# Mutations in a helical minibinder against a B12-binding domain

The surface covered by the binder consisted of a target helix bearing aromatic, aliphatic and acidic side chains, together with nearby loops and part of another helix. The target was a B12-binding domain-containing protein from Actinomycetes, and the binder was a 64-residue miniprotein.

Target sequence: MLTPLHNGWFRQPEARHVLLTTVASDAHTWNLVYLELLLVELGREVTNLGPCVPVSTVVESCRRRPPALLVVSTVNGHGAADGLELVRSLYRDPATRAVPAVIGGKLGIGGAAGECRRDLLAAGYRAVYEDTDPETPYEFLARALDTAAGPAGHVRDSA

Starting binder sequence: MSKKEKRRKRRKKLLNKLYAVFIRNFGFDDSSEDIEEEEDDIKKELKEISPEDPDFKRIFKRLN

Predicted starting complex, target first:
């Protein structure tokens, strides 16, 4: 059964499904394992794409099985540029435009970190996590999941 | 103590160990012997939990 969406019929996001991915190479997979287990603790079904994932692969995965939330993990300052490309590509495609996304990790150093956060939010990420934030990764993910369930994912045009 | 409560305690212990590794990877000592010992402990704990928990079984299988 199809659910009406923008101008056509698109697959409805599965409420408990989270897509977890990186945009940069990482020799250690434990960050992704940790984030996956936190999301499972929060009651979510996780598809973990692993390290070194091209933007096109992420968008295709979101198109095929739209998640309720896309979680992007990055481990270096160059991850912000890849994160911008990802969310812009996600927004360009009508089939994935409604997927809420968050990004976190080591985004930049010093003053550049503040600029990265602002640019990522302006590009459409619902929330940005930095390794220097006082919020724990668990608290961030819980908040991101609550926000993903909000009006942006379920806008009522007729109300 | 019930099996469900024992599983919950093992899960919490594992998450605490993973958090410690997560914090160390975010810009701290990345070649420390302590990190390798914690990773070995994590693999051992994950192996012990995985038969009884489908989520951990899936993750353990992916790592091996």
């Amino acid at each position: 059964m199809l659910t009406p969406l923008h101008n056509g019929w698109f697959r409805q996001p599965e409420a408990r499904h989270v897509l977890l991915t990186t945009v940069a190479s990482d020799a250690h997979t434990w960050n992704l394992v940790y984030l996956e287990l936190l999301l499972v603790e929060l009651g979510r079904e996780v598809t973990n794409l692993g390290p070194c994932v091209p933007v096109s692969t992420v968008v295709e995965s979101c198109r095929r099985r739209p998640p309720a939330l896309l979680v992007v993990s990055t481990v270096n300052g160059h991850g912000a540029a890849d994160g911008l490309e990802l969310v812009r590509s996600l927004y360009r495609d009508p089939a994935t435009r409604a997927v809420p996304a968050v990004i976190g990790g080591k985004l930049g150093i010093g003053g550049a970190a503040g600029e990265c956060r602002r640019d990522l939010l302006a590009a459409g990420y619902r929330a940005v996590y930095e390794d220097t934030d006082p919020e724990t990764p668990y608290e961030f993910l819980a908040r991101a999941l609550d926000t993903a369930a909000g009006p942006a994912g379920h806008v009522r045009d007729s109300a | 103590m019930s099996k469900k409560e024992k599983r919950r305690k093992r899960r919490k212990k594992l998450l605490n160990k993973l958090y410690a590794v997560f914090i160390r990877n975010f810009g701290f000592d990345d070649s420390s012997e302590d990190i390798e010992e914690e990773e070995d402990d994590i693999k051992k704990e994950l192996k012990e939990i995985s038969p009884e928990d489908p989520d951990f079984k899936r993750i353990f299988k992916r790592l091996n």

All structures and outcomes were computed, and none was confirmed by experiment. Each variant was made from the best design so far and compared with it. Mutated positions always refer to the binder.

## 1. Positions 26 and 56

Mutating F to L at position 26 and F to Y at position 56 raised predicted affinity. The starting binder had no reliable placement on the target. Now its loop residue L26 lay against target V75, G105, K106 and D131, while Y56 in helix 3 touched target L37 and hydrogen-bonded to E41. Their contributions could not be separated, and both mutations were carried forward.

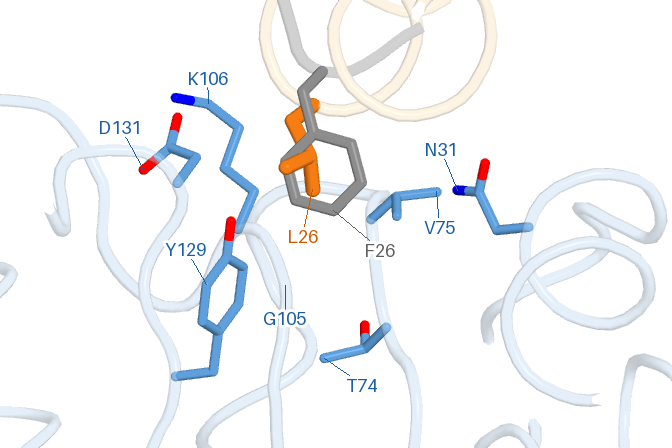
F to L at position 26, with the old side chain gray, the new one orange, and target residues including V75, G105, K106 and D131 blue. Only one of the repeated predictions is pictured each time, with dashes for its possible hydrogen bonds; the text follows the consensus of the predictions, so the two can differ.

## 2. Position 6

K to R at position 6 was predicted to be harmless but brought no gain and was not kept. This helix 1 site stayed positively charged, and neither side chain steadily touched the target.

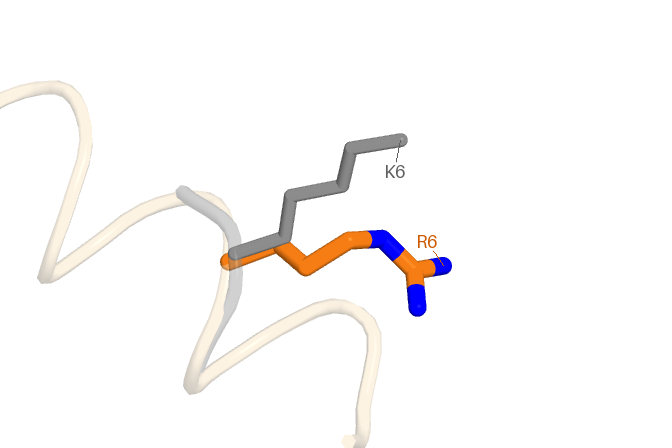
K to R at position 6, with no target residue near enough to draw.

## 3. Position 58

With R to V at position 58, predicted affinity fell. In helix 3, a salt bridge to target E36 gave way to packing against V33, E36 and L37. The binder shifted, and its Y56 left target L37. The added nonpolar contact apparently did not compensate for these losses.

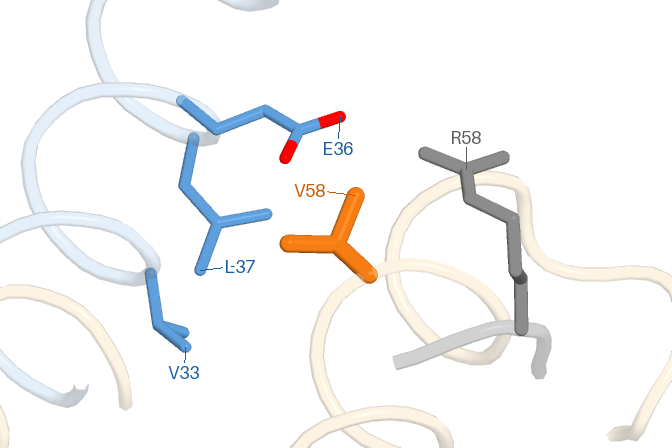
R to V at position 58 near target V33, E36 and L37, with the old binder superposed on the new pose.

## 4. Positions 19, 39 and 61

Together, Y to G at position 19, E to Q at position 39 and K to E at position 61 left predicted affinity about level and were not kept. In helix 1, Y19 had rested on target Y34 and P137, whereas glycine only grazed Y34. Q39 in helix 2 still touched target W30 but lacked glutamate's hydrogen bond. Position 61 in helix 3 made no steady contact in either form.

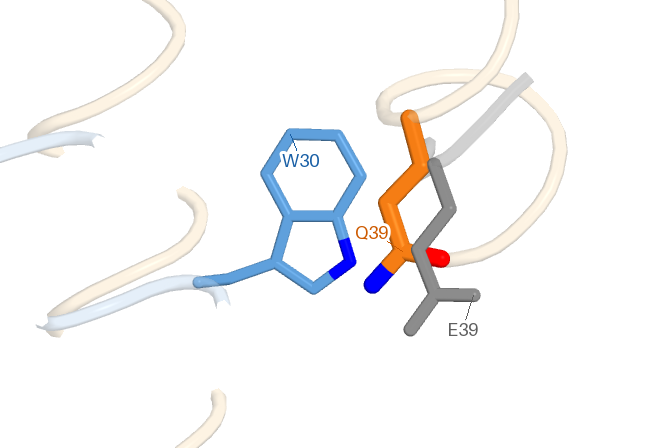
E to Q at position 39 beside target W30.

## 5. Position 19

The variant with Y to V at position 19 underperformed in silico. Valine still reached target Y34 but lost P137. Since the glycine-containing variant had also lost that contact without a net penalty, valine's branched shape may have mattered more than the missing ring.

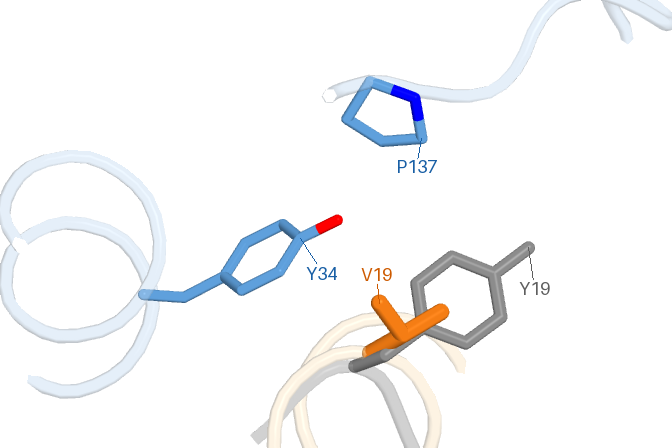
Y to V at position 19 beside target Y34 and P137.

## 6. Positions 14 and 26

L to Q at position 14 with L to N at position 26 was predicted to be very harmful. The binder could no longer be placed reliably. L14 in helix 1 had only brushed target L37, while L26 had covered the target loops around V75. Polar replacements could have weakened that patch, the binder's own fold, or both.

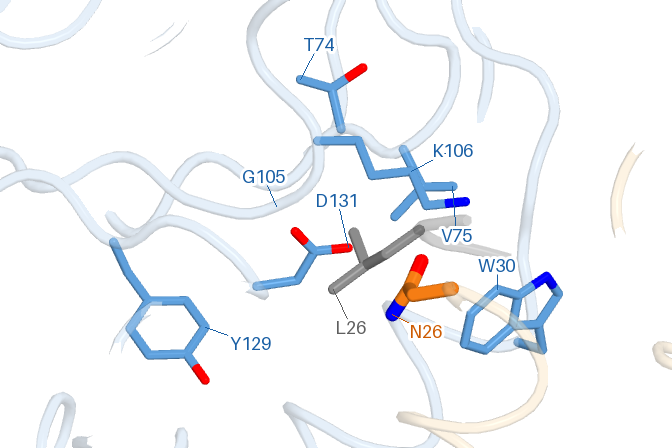
L to N at position 26 near target V75, G105, K106 and D131.

## 7. Positions 19, 26 and 43

Combining Y to R at position 19, L to F at position 26 and K to L at position 43 made little difference in silico, and the variant was set aside. R19 retained target Y34 but not P137. F26 met target V75, G105 and D131, trading K106 for Y129 and E130, and L43 in helix 2 touched target W30 as lysine had. Binder Y56 lost its hydrogen bond to target E41, suggesting that neither this bond nor leucine at 26 was essential.

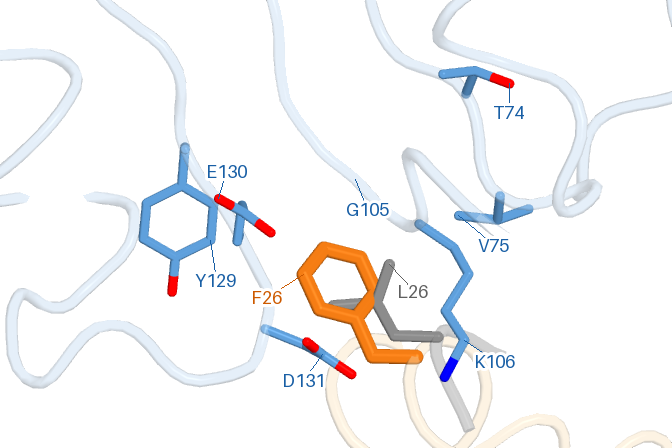
L to F at position 26 near target V75, G105, Y129 and D131.

## 8. Position 46

On mutation of L to D at position 46, predicted affinity fell sharply, and no dependable binding mode remained. This helix 2 leucine had scarcely reached target L37, so direct contacts explained little. The new charge may have disturbed the binder's hydrophobic core.

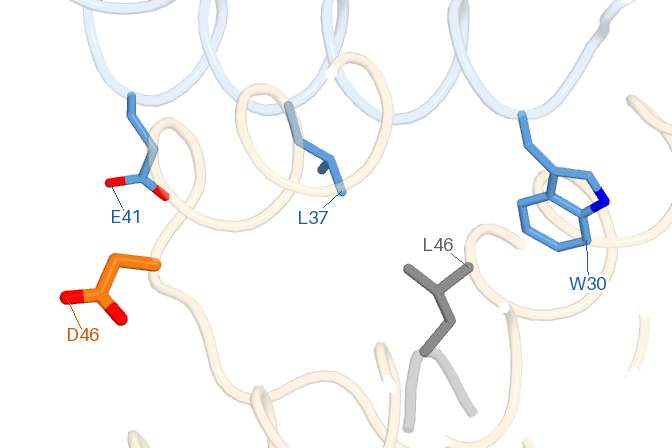
L to D at position 46 near target W30, L37 and E41, with the variant superposed on the earlier pose.

## 9. Position 18

L to P at position 18 was predicted to be severely harmful. Leucine had nestled against target W30, V33 and Y34, whereas the variant had no settled position. Proline lacks a backbone amide hydrogen and probably distorted helix 1 as well as removing this packing.

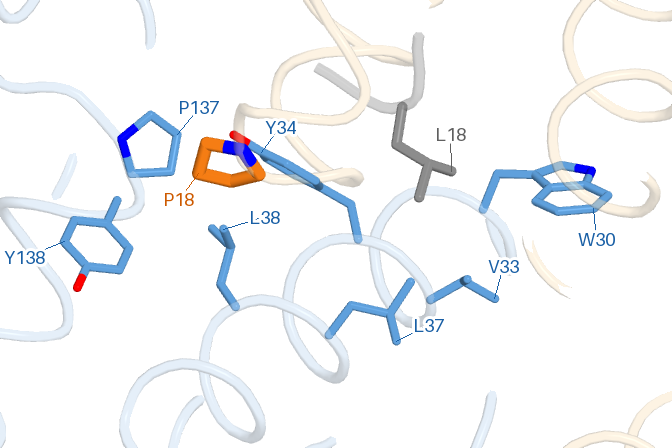
L to P at position 18 near target W30, V33 and Y34, with the variant superposed on the earlier pose.

## 10. Positions 22, 29 and 46

A variant carrying F to K at position 22, D to P at position 29 and L to M at position 46 greatly underperformed in silico, and its placement became uncertain. F22 in helix 1 had contacted target N31, Y34, L35, Y129 and P137, while the binder's loop residue D29 and L46 had made little or no contact. Lysine plausibly suited that largely nonpolar patch poorly, although the other mutations could have affected folding.

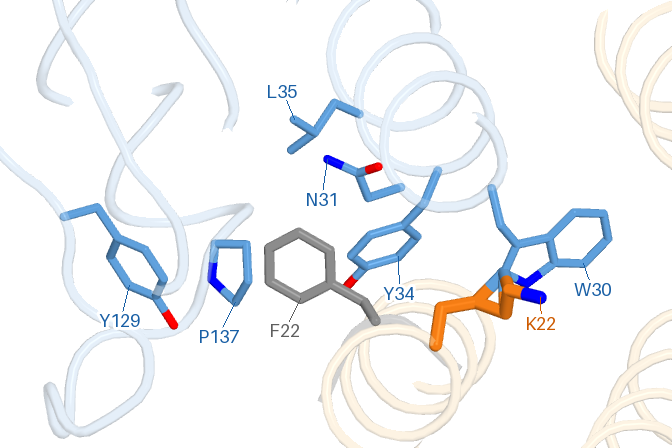
F to K at position 22 near target N31, Y34, L35, Y129 and P137.

## 11. Positions 25, 39 and 62

After N to W at position 25, E to V at position 39 and R to N at position 62, predicted affinity fell. N25 in helix 1 had touched target H28 and hydrogen-bonded to N31, and E39 had bonded to target W30. Neither replacement held a steady contact in the shifted pose. Position 62 in helix 3 exchanged a salt bridge to target E36 for packing against V33. Any of these polar losses could have contributed.

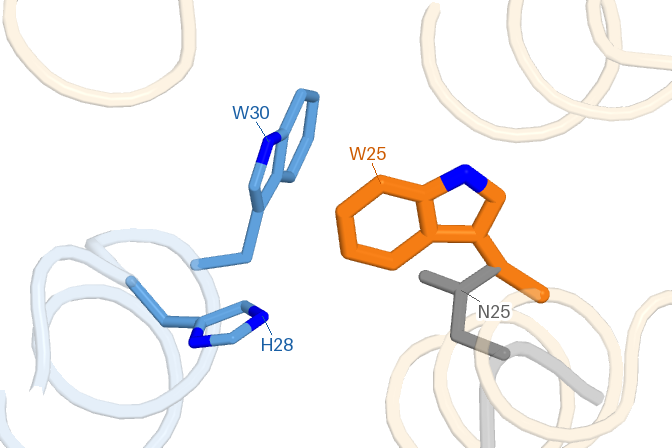
N to W at position 25 near target H28 and W30, with the old binder superposed on the new pose.

## 12. Positions 18 and 59

Pairing L to Y at position 18 with I to R at position 59 was predicted to be harmful, and no trustworthy complex emerged. Both original side chains had lain against the central target helix, with I59 reaching from helix 3 to target V33, E36 and L37. Larger, more polar residues may have fitted poorly at either site.

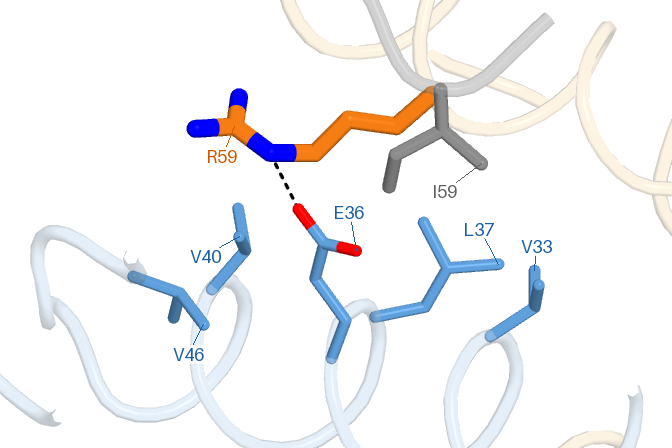
I to R at position 59 near target V33, E36 and L37.

## 13. Position 19

Y to I at position 19 lowered predicted affinity. Tyrosine's packing against target Y34 and P137 gave way to an unresolved binding mode. Isoleucine, like valine, branches at the beta carbon, a shape that seemed unfavorable here given that glycine and arginine had been tolerated in combined variants.

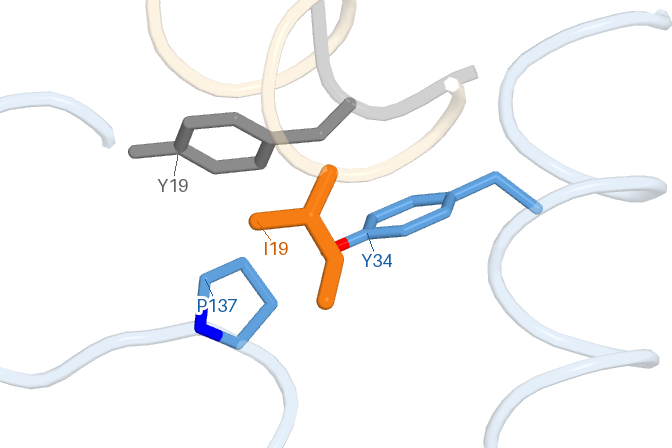
Y to I at position 19 beside target Y34 and P137.

## 14. Position 39

The variant with E to R at position 39 outperformed in silico and became the best design so far. Arginine lay against target W30 without the earlier hydrogen bond. Binder F22 moved from target Y34 to V75, and binder L26 lost target G105 and D131. A cation–π interaction with tryptophan, or a better charge match to the acidic target surface, might explain the gain.

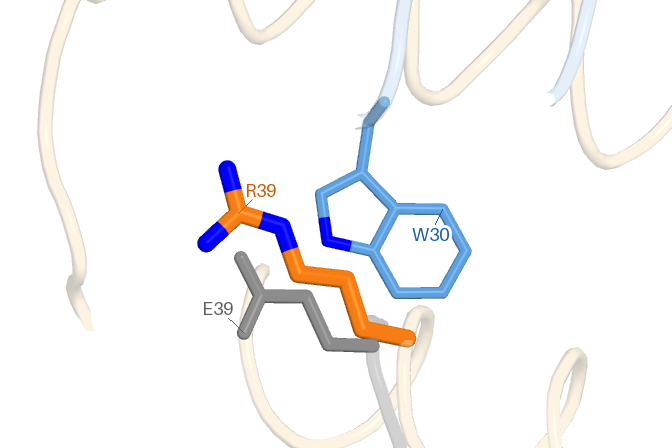
E to R at position 39 beside target W30.

## 15. Positions 19, 39 and 63

Y to V at position 19, R to F at position 39 and L to F at position 63 were jointly predicted to be harmful. V19 kept target Y34 and P137 and added L38, while F39 stayed on target W30. In helix 3, position 63 retained target V33 but traded W30 for T29 and N48, and binder L18 lost target W30 and V33. Valine at 19 had been unfavorable alone, but its share here was unclear.

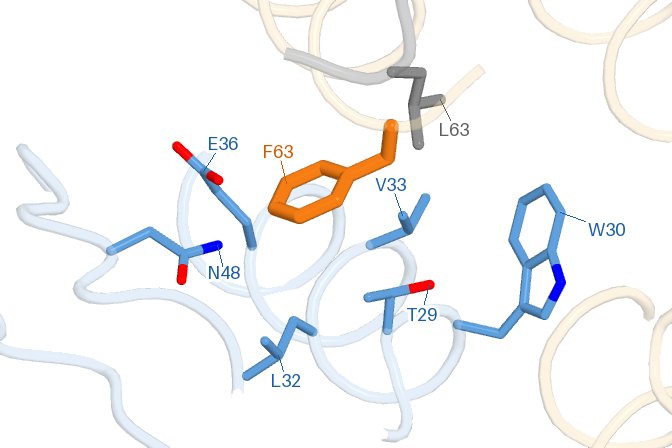
L to F at position 63 near target T29, W30, V33 and N48.

## 16. Position 56

With Y to H at position 56, the binder underperformed in silico. Histidine made no hydrogen bond to target E41 and only skimmed L37. Because that bond had been lost without net cost in variant 7, poorer packing by the smaller, more polar ring seemed the likelier cause.

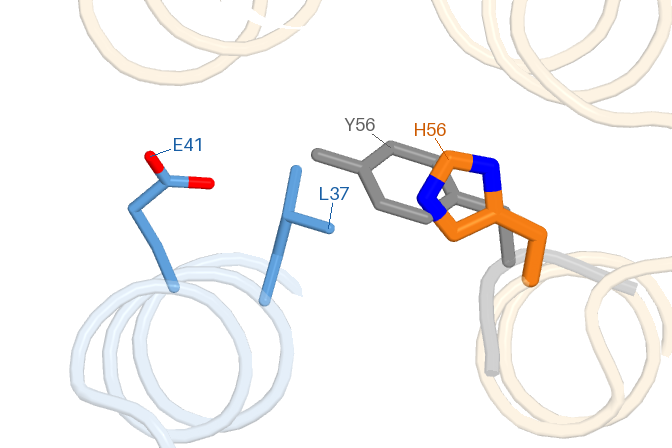
Y to H at position 56 beside target L37 and E41.

## 17. Positions 22, 43 and 55

With F to Y at position 22, K to L at position 43 and D to A at position 55, predicted affinity rose sharply, and all were kept. Y22 met target W30, N31 and Y34, where phenylalanine had met N31 and V75. Position 43 left target W30, and position 55 in helix 3 left target V40.

The pose shifted, bringing binder R11 onto target E41, binder K12 onto target Y138, and binder N16 into a hydrogen bond with target T136. Binder L15 lost target Y34, and binder L18 lost target W30 and V33. Reseating helix 1 may have produced the gain, but no mutation could be credited alone, and the R11 and K12 contacts had also appeared in underperforming variants.

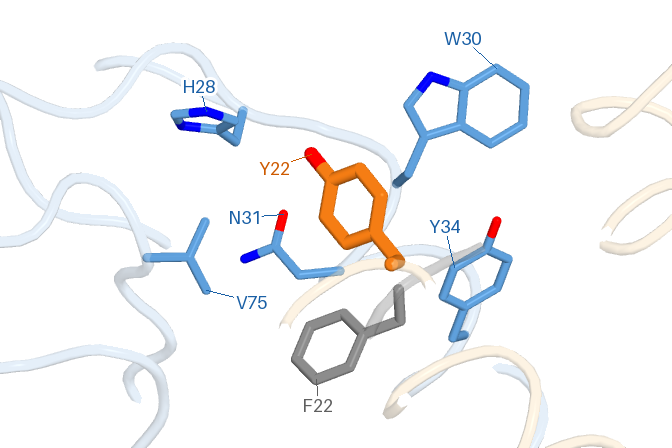
F to Y at position 22 near target W30, N31, Y34 and V75.

## The final design and what the predictions favored

Variant 17 was the best overall, with a confidently modelled interface and predicted affinity far above the start. It carried the new residues Y22, L26, R39, L43, A55 and Y56.

Final binder sequence: MSKKEKRRKRRKKLLNKLYAVYIRNLGFDDSSEDIEEERDDILKELKEISPEDPAYKRIFKRLN

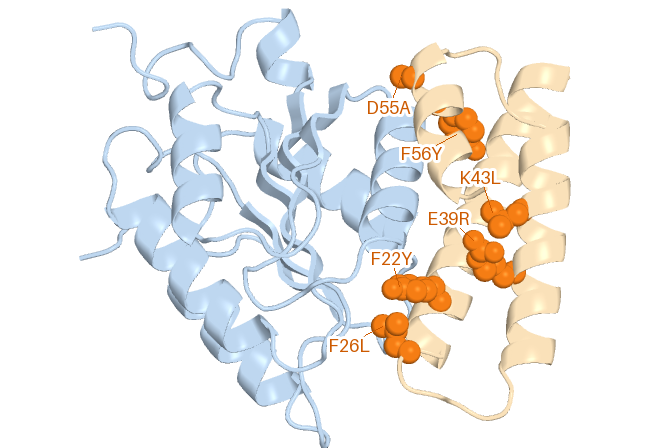
The final complex, with the target pale blue, the binder pale orange, and side chains that differ from the start as orange spheres.

The predictions favored nonpolar and aromatic side chains along the target helix from W30 to L38. Binder helix 1 supplied L15, L18, Y19 and Y22, and helix 3 supplied Y56, I59, F60 and L63, while binder I23 and L26 covered target V75. Polar contacts bordered this core: binder R8 and R11 formed salt bridges with target E41, and binder N16 hydrogen-bonded to target T136 and the Y138 backbone. Arginine was preferred to glutamate at binder position 39, although it was not among the final contacts.

In the binder, the predictions argued against proline at 18, beta-branched residues at 19, aspartate at 46, histidine at 56 and valine at 58. Less directly, combined mutations warned against charged or strongly polar residues at 22, 26 and 59, where the modelled target surface favored aromatic or aliphatic packing.